# Editing a helical minibinder against archaeal ATP synthase subunit H

The starting design was a 73-residue minibinder made of two helices joined by a short loop. It had no well-defined position on its target, subunit H of the archaeal ATP synthase.

Target sequence: MGREDVLRAIRKAENEARNTVSKAESDASEIISKARLSATEIIQEGRSESEASSQGLISDARAMAEAEAKKVSDQGDSSIESIHNDSDGNRAAAVKTVLDAFRS

Starting design: SSEVEELKAQSKSDEKAIKKDMKKYKKLIKAIEELGGDDEELKEAIKGLQKLIKRLEKALKKVKEARKALDSL

Here is the predicted structure of the unmutated complex.
Amino acid sequence: MGREDVLRAIRKAENEARNTVSKAESDASEIISKARLSATEIIQEGRSESEASSQGLISDARAMAEAEAKKVSDQGDSSIESIHNDSDGNRAAAVKTVLDAFRS
Amino acid sequence: SSEVEELKAQSKSDEKAIKKDMKKYKKLIKAIEELGGDDEELKEAIKGLQKLIKRLEKALKKVKEARKALDSL
Repeated sequence: MGREDVLRAIRKAENEARNTVSKAESDASEIISKARLSATEIIQEGRSESEASSQGLISDARAMAEAEAKKVSDQGDSSIESIHNDSDGNRAAAVKTVLDAFRS
Repeated sequence: SSEVEELKAQSKSDEKAIKKDMKKYKKLIKAIEELGGDDEELKEAIKGLQKLIKRLEKALKKVKEARKALDSL
């Protein structure tokens, strides 16, 4: 390899290296940017899914509480109706007994 | 994802190109040294090639940093 060939090869090398470095640095910057955006998007999606899951759990808990409250209310209404019926029957029997006693 | 795999492939391609250039320039330095003599212009040429190799090493570090960011996804 002669002296002129060496100098030509060096100039070619400088141009090639400049292009290689420029592309690699540009690609690396782009990759880092995209990775950070993707990570942010994953975090935001996880928060939205957690919020949806929490809302579903709250809704289920409220539905269960409402069903339990209705069950207690229905049981109470049935007990009150039973007490009222027994009281009315006892009063009627007592009145009849008193009336029968005056007659005879 | 498909996009992450494409970016990883791009990173590997860039690394390969850098290593190819570094290997080529190291061989050129050895060829210049084998010519011998106290030619000052050839000595400066070797220093220039060593500087180019150092720039390629710096770019390689950035490429590896980008791949590490992809691996953390």

All structures and binding effects described here were inferred by computation, not observed in experiments. Each variant was made from the current lead, meaning the best design up to that point, and was compared with it. Edits always refer to binder residues.

## 1. K62F

K62F replaced a lysine in helix 2, which had no assignable target partner, with an aromatic ring. Relative to the current lead, the edit was predicted to be detrimental to binding and was dropped. The binder still lacked a settled position, so contacts could not explain the decline.

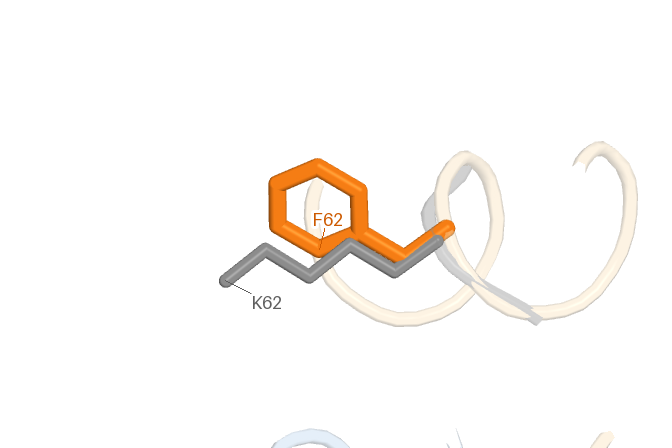
K62F with the old binder laid onto the new pose, the old side chain gray and the new one orange; target residues, blue in close-ups, are too distant to appear here. Dashes in these pictures mark polar contacts in a single prediction; the text follows the consensus of the predictions, so the two can differ.

## 2. A66W

A66W put the largest side chain in place of a helix 2 alanine with no defined contacts. Predicted binding stayed put, and the alanine was retained. The tryptophan lay against target I10 and A13, but this nonpolar contact was apparently not enough to improve the design.

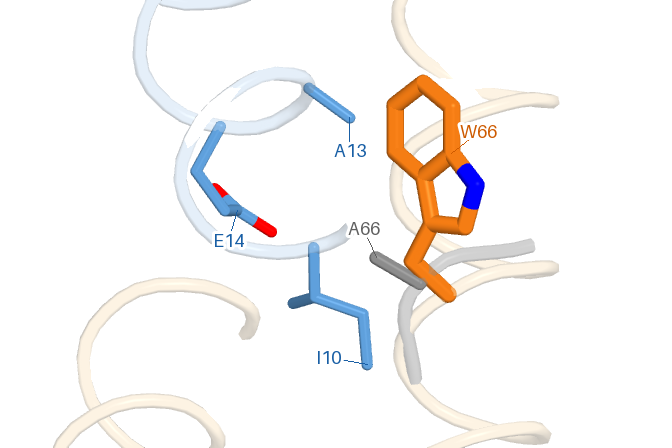
A66W with target I10, A13 and E14, the old binder laid onto the new pose.

## 3. L7I

L7I exchanged a helix 1 leucine, whose partners were undetermined, for its beta-branched isomer. Carrying it, the binder probably bound no differently from the current lead, which stayed in place. The edit preserved size and hydrophobicity, and the binder's placement remained uncertain.

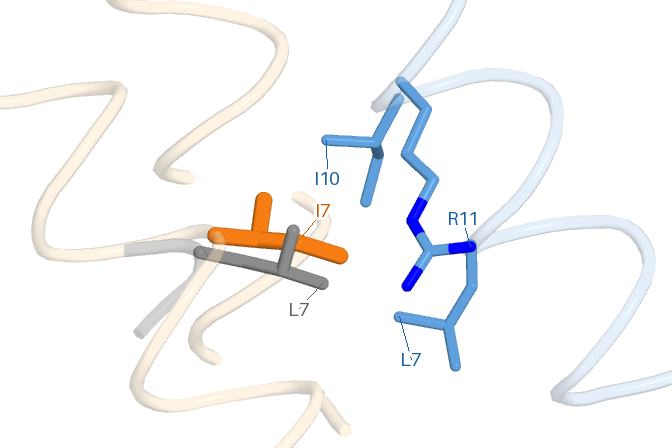
Binder edit L7I with target L7, I10 and R11, the old binder laid onto the new pose.

## 4. R55L

R55L made a charged helix 2 position nonpolar; the arginine had no reliably placed contacts. The edit yielded a binder computed to be equivalent to the current lead and was not kept. No definite docking arrangement emerged from the added hydrophobic surface.

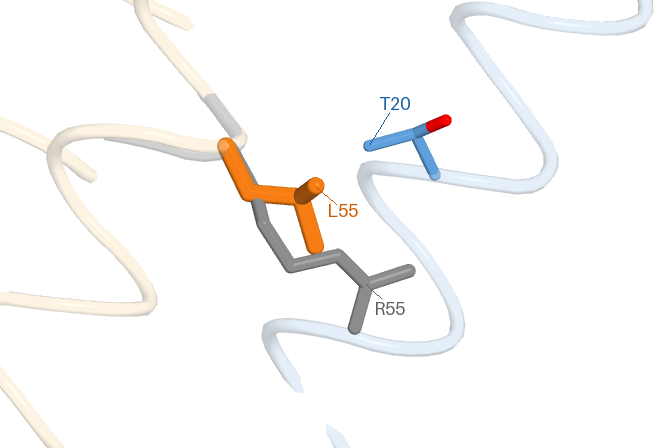
R55L with target T20, the old binder laid onto the new pose.

## 5. I32T

I32T replaced a helix 1 isoleucine, also without defined partners, with the smaller and more polar threonine. Against the target, this variant was predicted to perform far better than the current lead, and it became the new lead.

The binder now had a defined position, with both helices running along a target helix and binder T32 resting against target V6. Threonine keeps isoleucine's branching but trades an ethyl group for a hydroxyl. Less bulk may have let the helices settle together, although this small contact does not fully explain so large a gain.

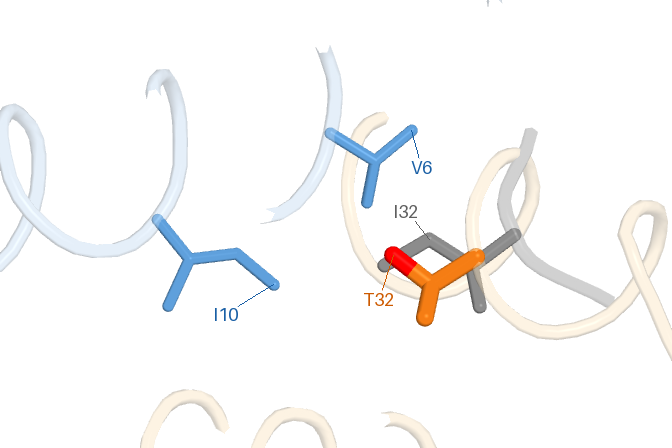
Binder edit I32T with target V6 and I10.

## 6. L35F

L35F enlarged a leucine near the end of helix 1 that touched target G2 and V6. Swapped into the current lead, it impaired predicted binding and was discarded.

The ring met target G2 and R3 but left V6. Far along helix 2, binder A59 lost contact with target V21, and binder V63 with target A24. The larger side chain may have nudged the whole binder, since a small tilt at one end of a helical pair can open a gap at the other.

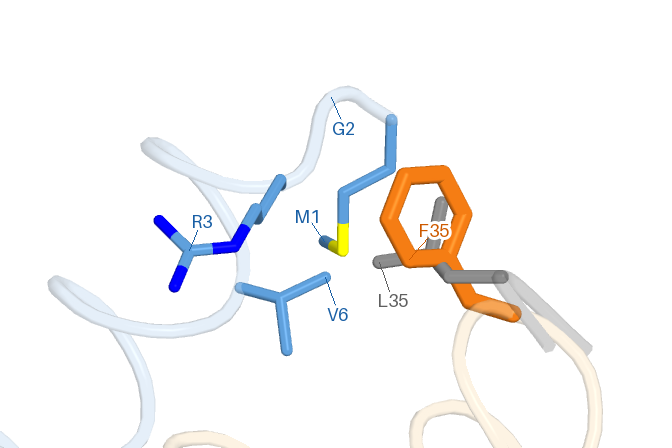
L35F with target M1, G2, R3 and V6.

## 7. D39R

D39R reversed the charge of a loop aspartate that formed a salt bridge with target R3. Relative to the current lead, it was predicted to be highly detrimental to binding, so the aspartate stayed.

The binder moved to a different pose, in which its R39 lay against target I42 and paired with target E45. Turning an attraction to target R3 into a repulsion probably disfavored the earlier arrangement. A new salt bridge elsewhere did not make up for that.

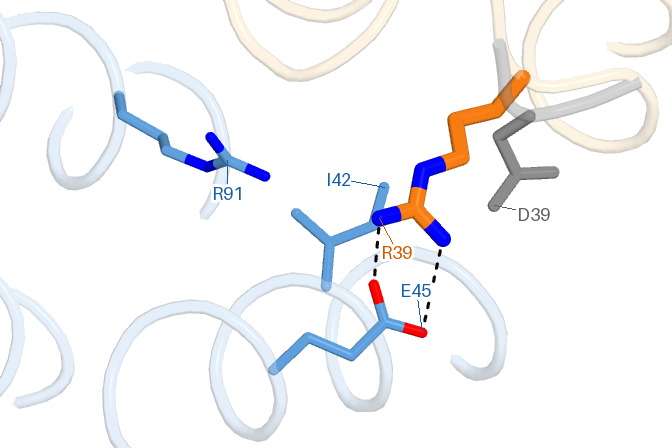
D39R with target I42, E45 and R91, the old binder laid onto the new pose.

## 8. D14L

D14L removed a charge from helix 1. The aspartate had formed a salt bridge with target K23 and touched target A24 and D27, the latter a like charge. Predicted binding went down sharply, and the edit was rejected.

The binder could no longer be placed reliably. Pairing with target K23 probably mattered more than any repulsion from D27, and leucine would be a poor match for either charged neighbor.

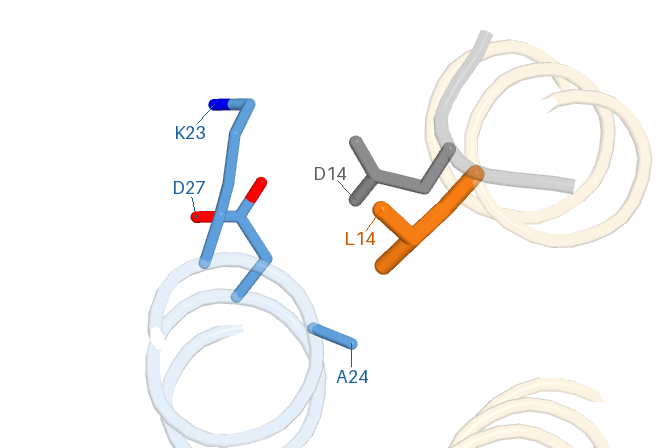
D14L with target K23, A24 and D27.

## 9. L7A

L7A shortened the helix 1 leucine, which in the docked lead lay against target I31 and K34. Carrying this edit, the design was probably a weaker binder than the current lead, and leucine was kept.

Alanine still reached target I31 but not K34. Elsewhere, binder Y25 lost its hydrogen bond to target E16, while binder R55 gained contact with target V21. Leucine's reach seemed useful in this pose; the earlier neutral isoleucine edit had preserved bulk and was made in an undocked design.

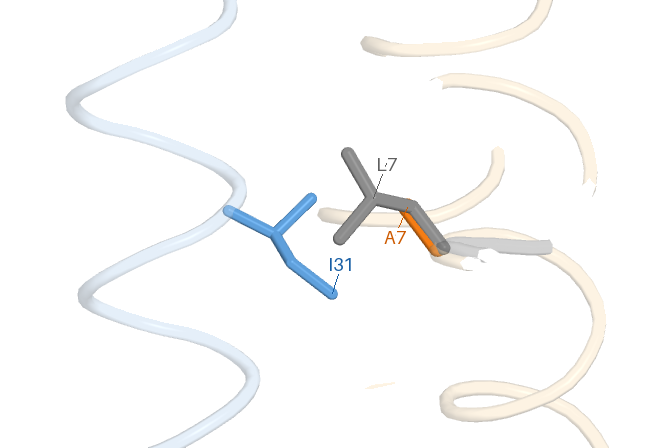
Binder edit L7A with target I31, the old binder laid onto the new pose.

## 10. A45G

A45G removed the methyl group of a helix 2 alanine that pressed against target I10. Applied to this binder, it yielded much tighter predicted binding, and the new lead carried both I32T and A45G.

Glycine only grazed target I10, and binder L35 lost its contact with target G2. Those losses do not explain the gain, and glycine usually destabilizes a helix. One possibility is that the methyl group had crowded target I10, so that removing it let the surrounding residues fit better.

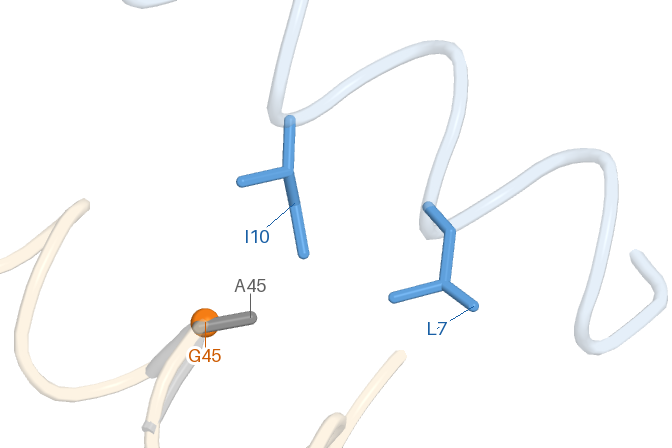
A45G with target L7 and I10.

## 11. L52S

L52S placed a small polar residue in helix 2, where leucine had covered target A13, E14 and A17. The variant was predicted to perform on par with the current lead and was not adopted. Serine made only glancing contact with target E14 and A17. The leucine's packing was apparently dispensable, perhaps because the rest of the long interface held the binder in register.

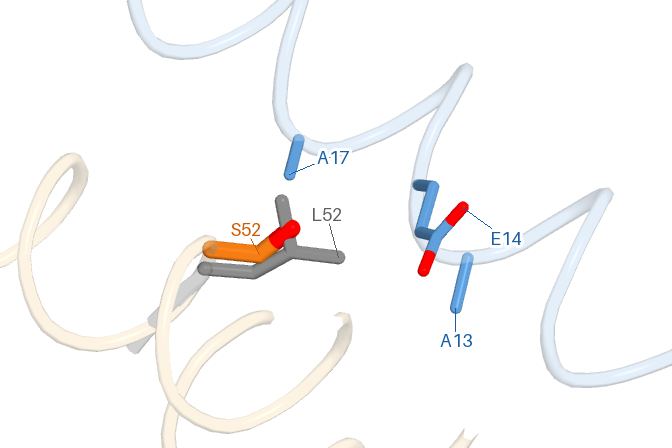
L52S with target A13, E14 and A17.

## 12. D21L

D21L replaced a helix 1 aspartate that touched and hydrogen-bonded to target T20 while sitting near the like charge of target E16. Swapped into the current lead, it did not alter predicted binding, and the lead stood.

Leucine lay against target E16 and T20, while binder L56 lost contact with T20. Relief of charge repulsion may have been offset by the lost hydrogen bond and packing.

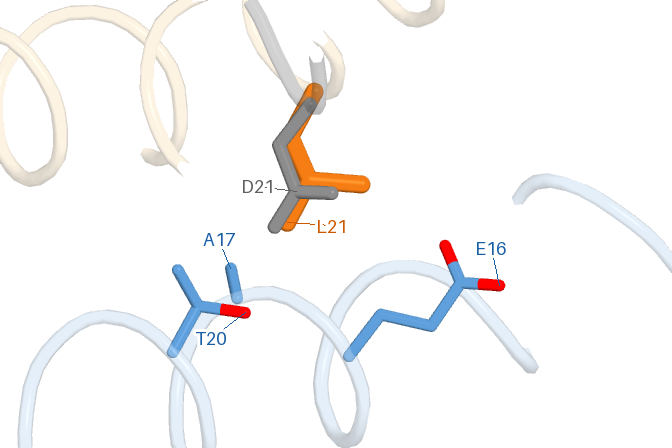
D21L with target E16, A17 and T20.

## 13. V4I

V4I slightly enlarged a valine near the start of helix 1 that had no persistent target contact. It was predicted to be neutral for binding relative to the current lead and was left out. Isoleucine did not engage the target either, which probably explains the lack of effect.

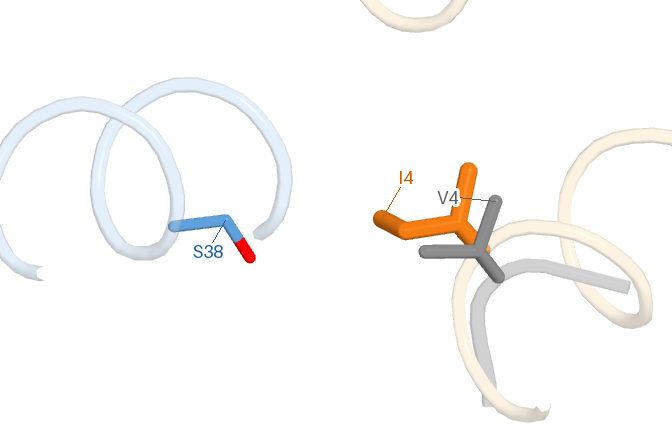
V4I with target S38.

## 14. L35F

L35F was now made in the lead carrying A45G, where the helix 1 leucine touched only target V6. Computed binding went down, and the edit was again discarded.

The ring once more left target V6 for G2 and R3. Binder K62 lost its packing and salt bridge with target E25, instead touching target A28 and hydrogen-bonding to S29. Distant contacts thus shifted in both backgrounds, supporting the idea that a ring here disturbed the alignment of the helices.

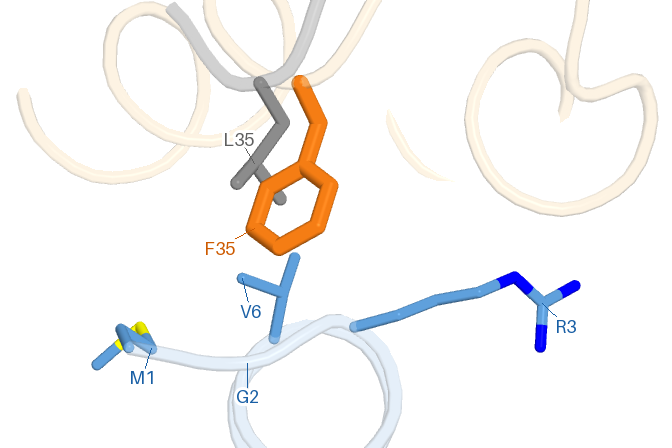
L35F alongside target M1, G2, R3 and V6.

## 15. E40P

E40P introduced proline at the start of helix 2, where glutamate had no lasting contact with the target. Carrying it, the binder was expected to bind no differently from the current lead, which was retained. Proline also stayed out of the interface, and it is often tolerated in a helix's first turn, where its missing backbone NH costs little.

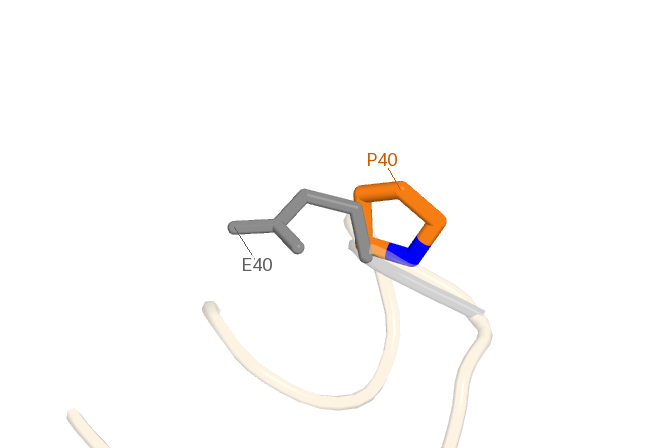
E40P, with no target residue near enough to be drawn.

## 16. Q50K

Q50K added a positive charge to helix 2 in place of a glutamine with no regular target partner. It yielded a binder predicted to be equivalent to the current lead and was not carried forward. Lysine found no partner either, so its charge probably lay too far from the target to matter.

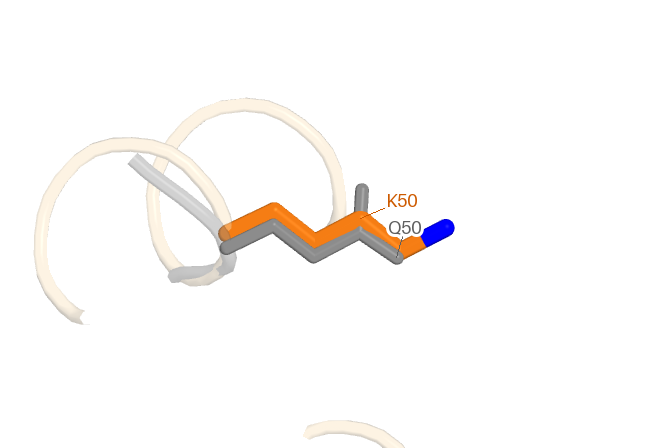
Q50K, with no target residue close enough to show.

## 17. D71E

D71E lengthened an acidic side chain near the end of helix 2 that did not consistently touch the target. In the predictions, the variant performed on par with the current lead and was set aside. Glutamate kept the charge and likewise remained outside the interface, leaving little reason for a change.

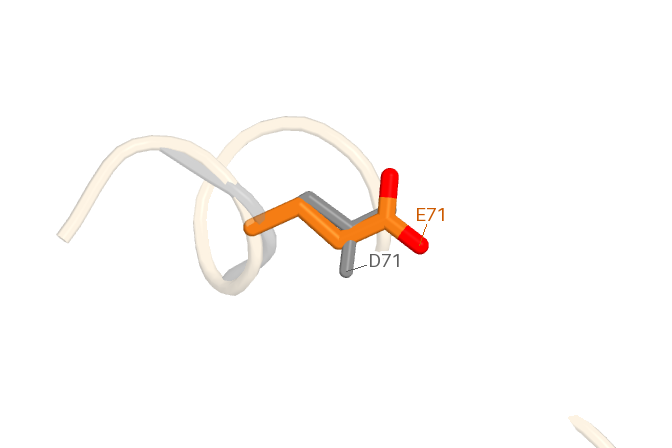
D71E, with no target residue within drawing distance.

## 18. D21E

D21E lengthened the helix 1 aspartate that hydrogen-bonded to target T20 beside the negative charge of target E16. Swapped into the current lead, it left modelled binding unaltered and was not kept.

Glutamate retained both the hydrogen bond and the like-charge proximity, and it lay against target E16 and T20. Binder I18 lost contact with target A24. Since aspartate, leucine and glutamate fared alike, this position appeared tolerant of changes in both charge and length.

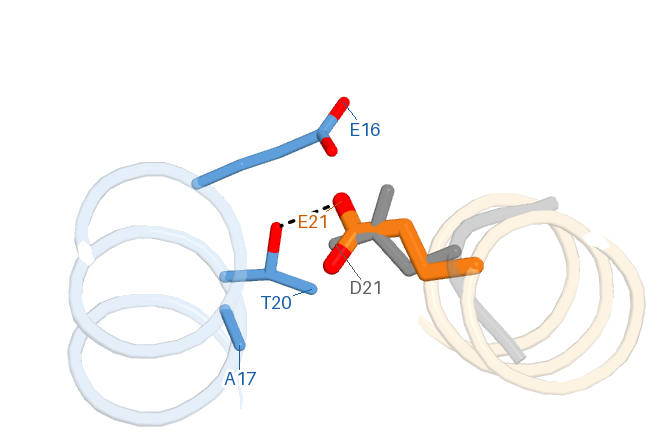
D21E with target E16, A17 and T20.

## The final design

The best design overall carried I32T and A45G. It was predicted to bind far better than the starting design, through a well-defined interface.

Final design: SSEVEELKAQSKSDEKAIKKDMKKYKKLIKATEELGGDDEELKEGIKGLQKLIKRLEKALKKVKEARKALDSL

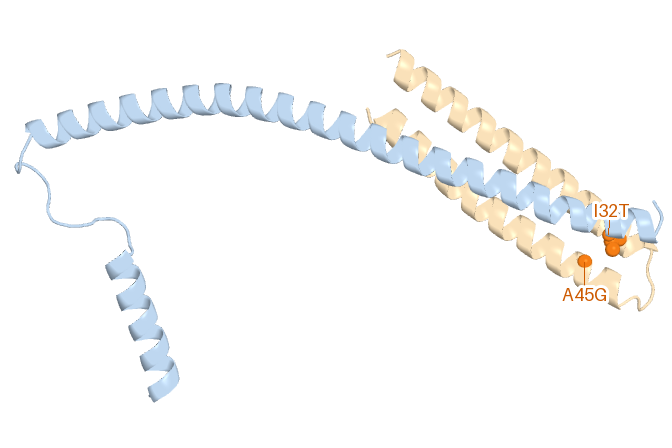
The whole final complex, with the target pale blue, the binder pale orange and the side chains that differ from the start as orange spheres.

## What this target wants from a binder

The predictions favored a helical pair lying along the target's N-terminal helix, with small side chains facing target V6 and I10. Threonine at binder position 32 and glycine at 45 each brought a large gain. Leucine was preferred to phenylalanine at binder position 35, against target V6, and to alanine at position 7, against target I31 and K34.

Complementary charges also appeared to carry the interface, with binder D39 paired to target R3 and binder D14 to target K23. Other modelled contacts, including binder Y25 with target A13, E16 and A17, and binder L28 and L49 with target I10, were not tested by edits. Binder positions 21 and 52 tolerated the replacements tried, and edits outside the interface gained nothing.

The predictions therefore favored keeping binder positions 32 and 45 small and positions 14 and 39 acidic, while avoiding a ring at 35, a shortened side chain at 7, a nonpolar residue at 14 or a positive charge at 39.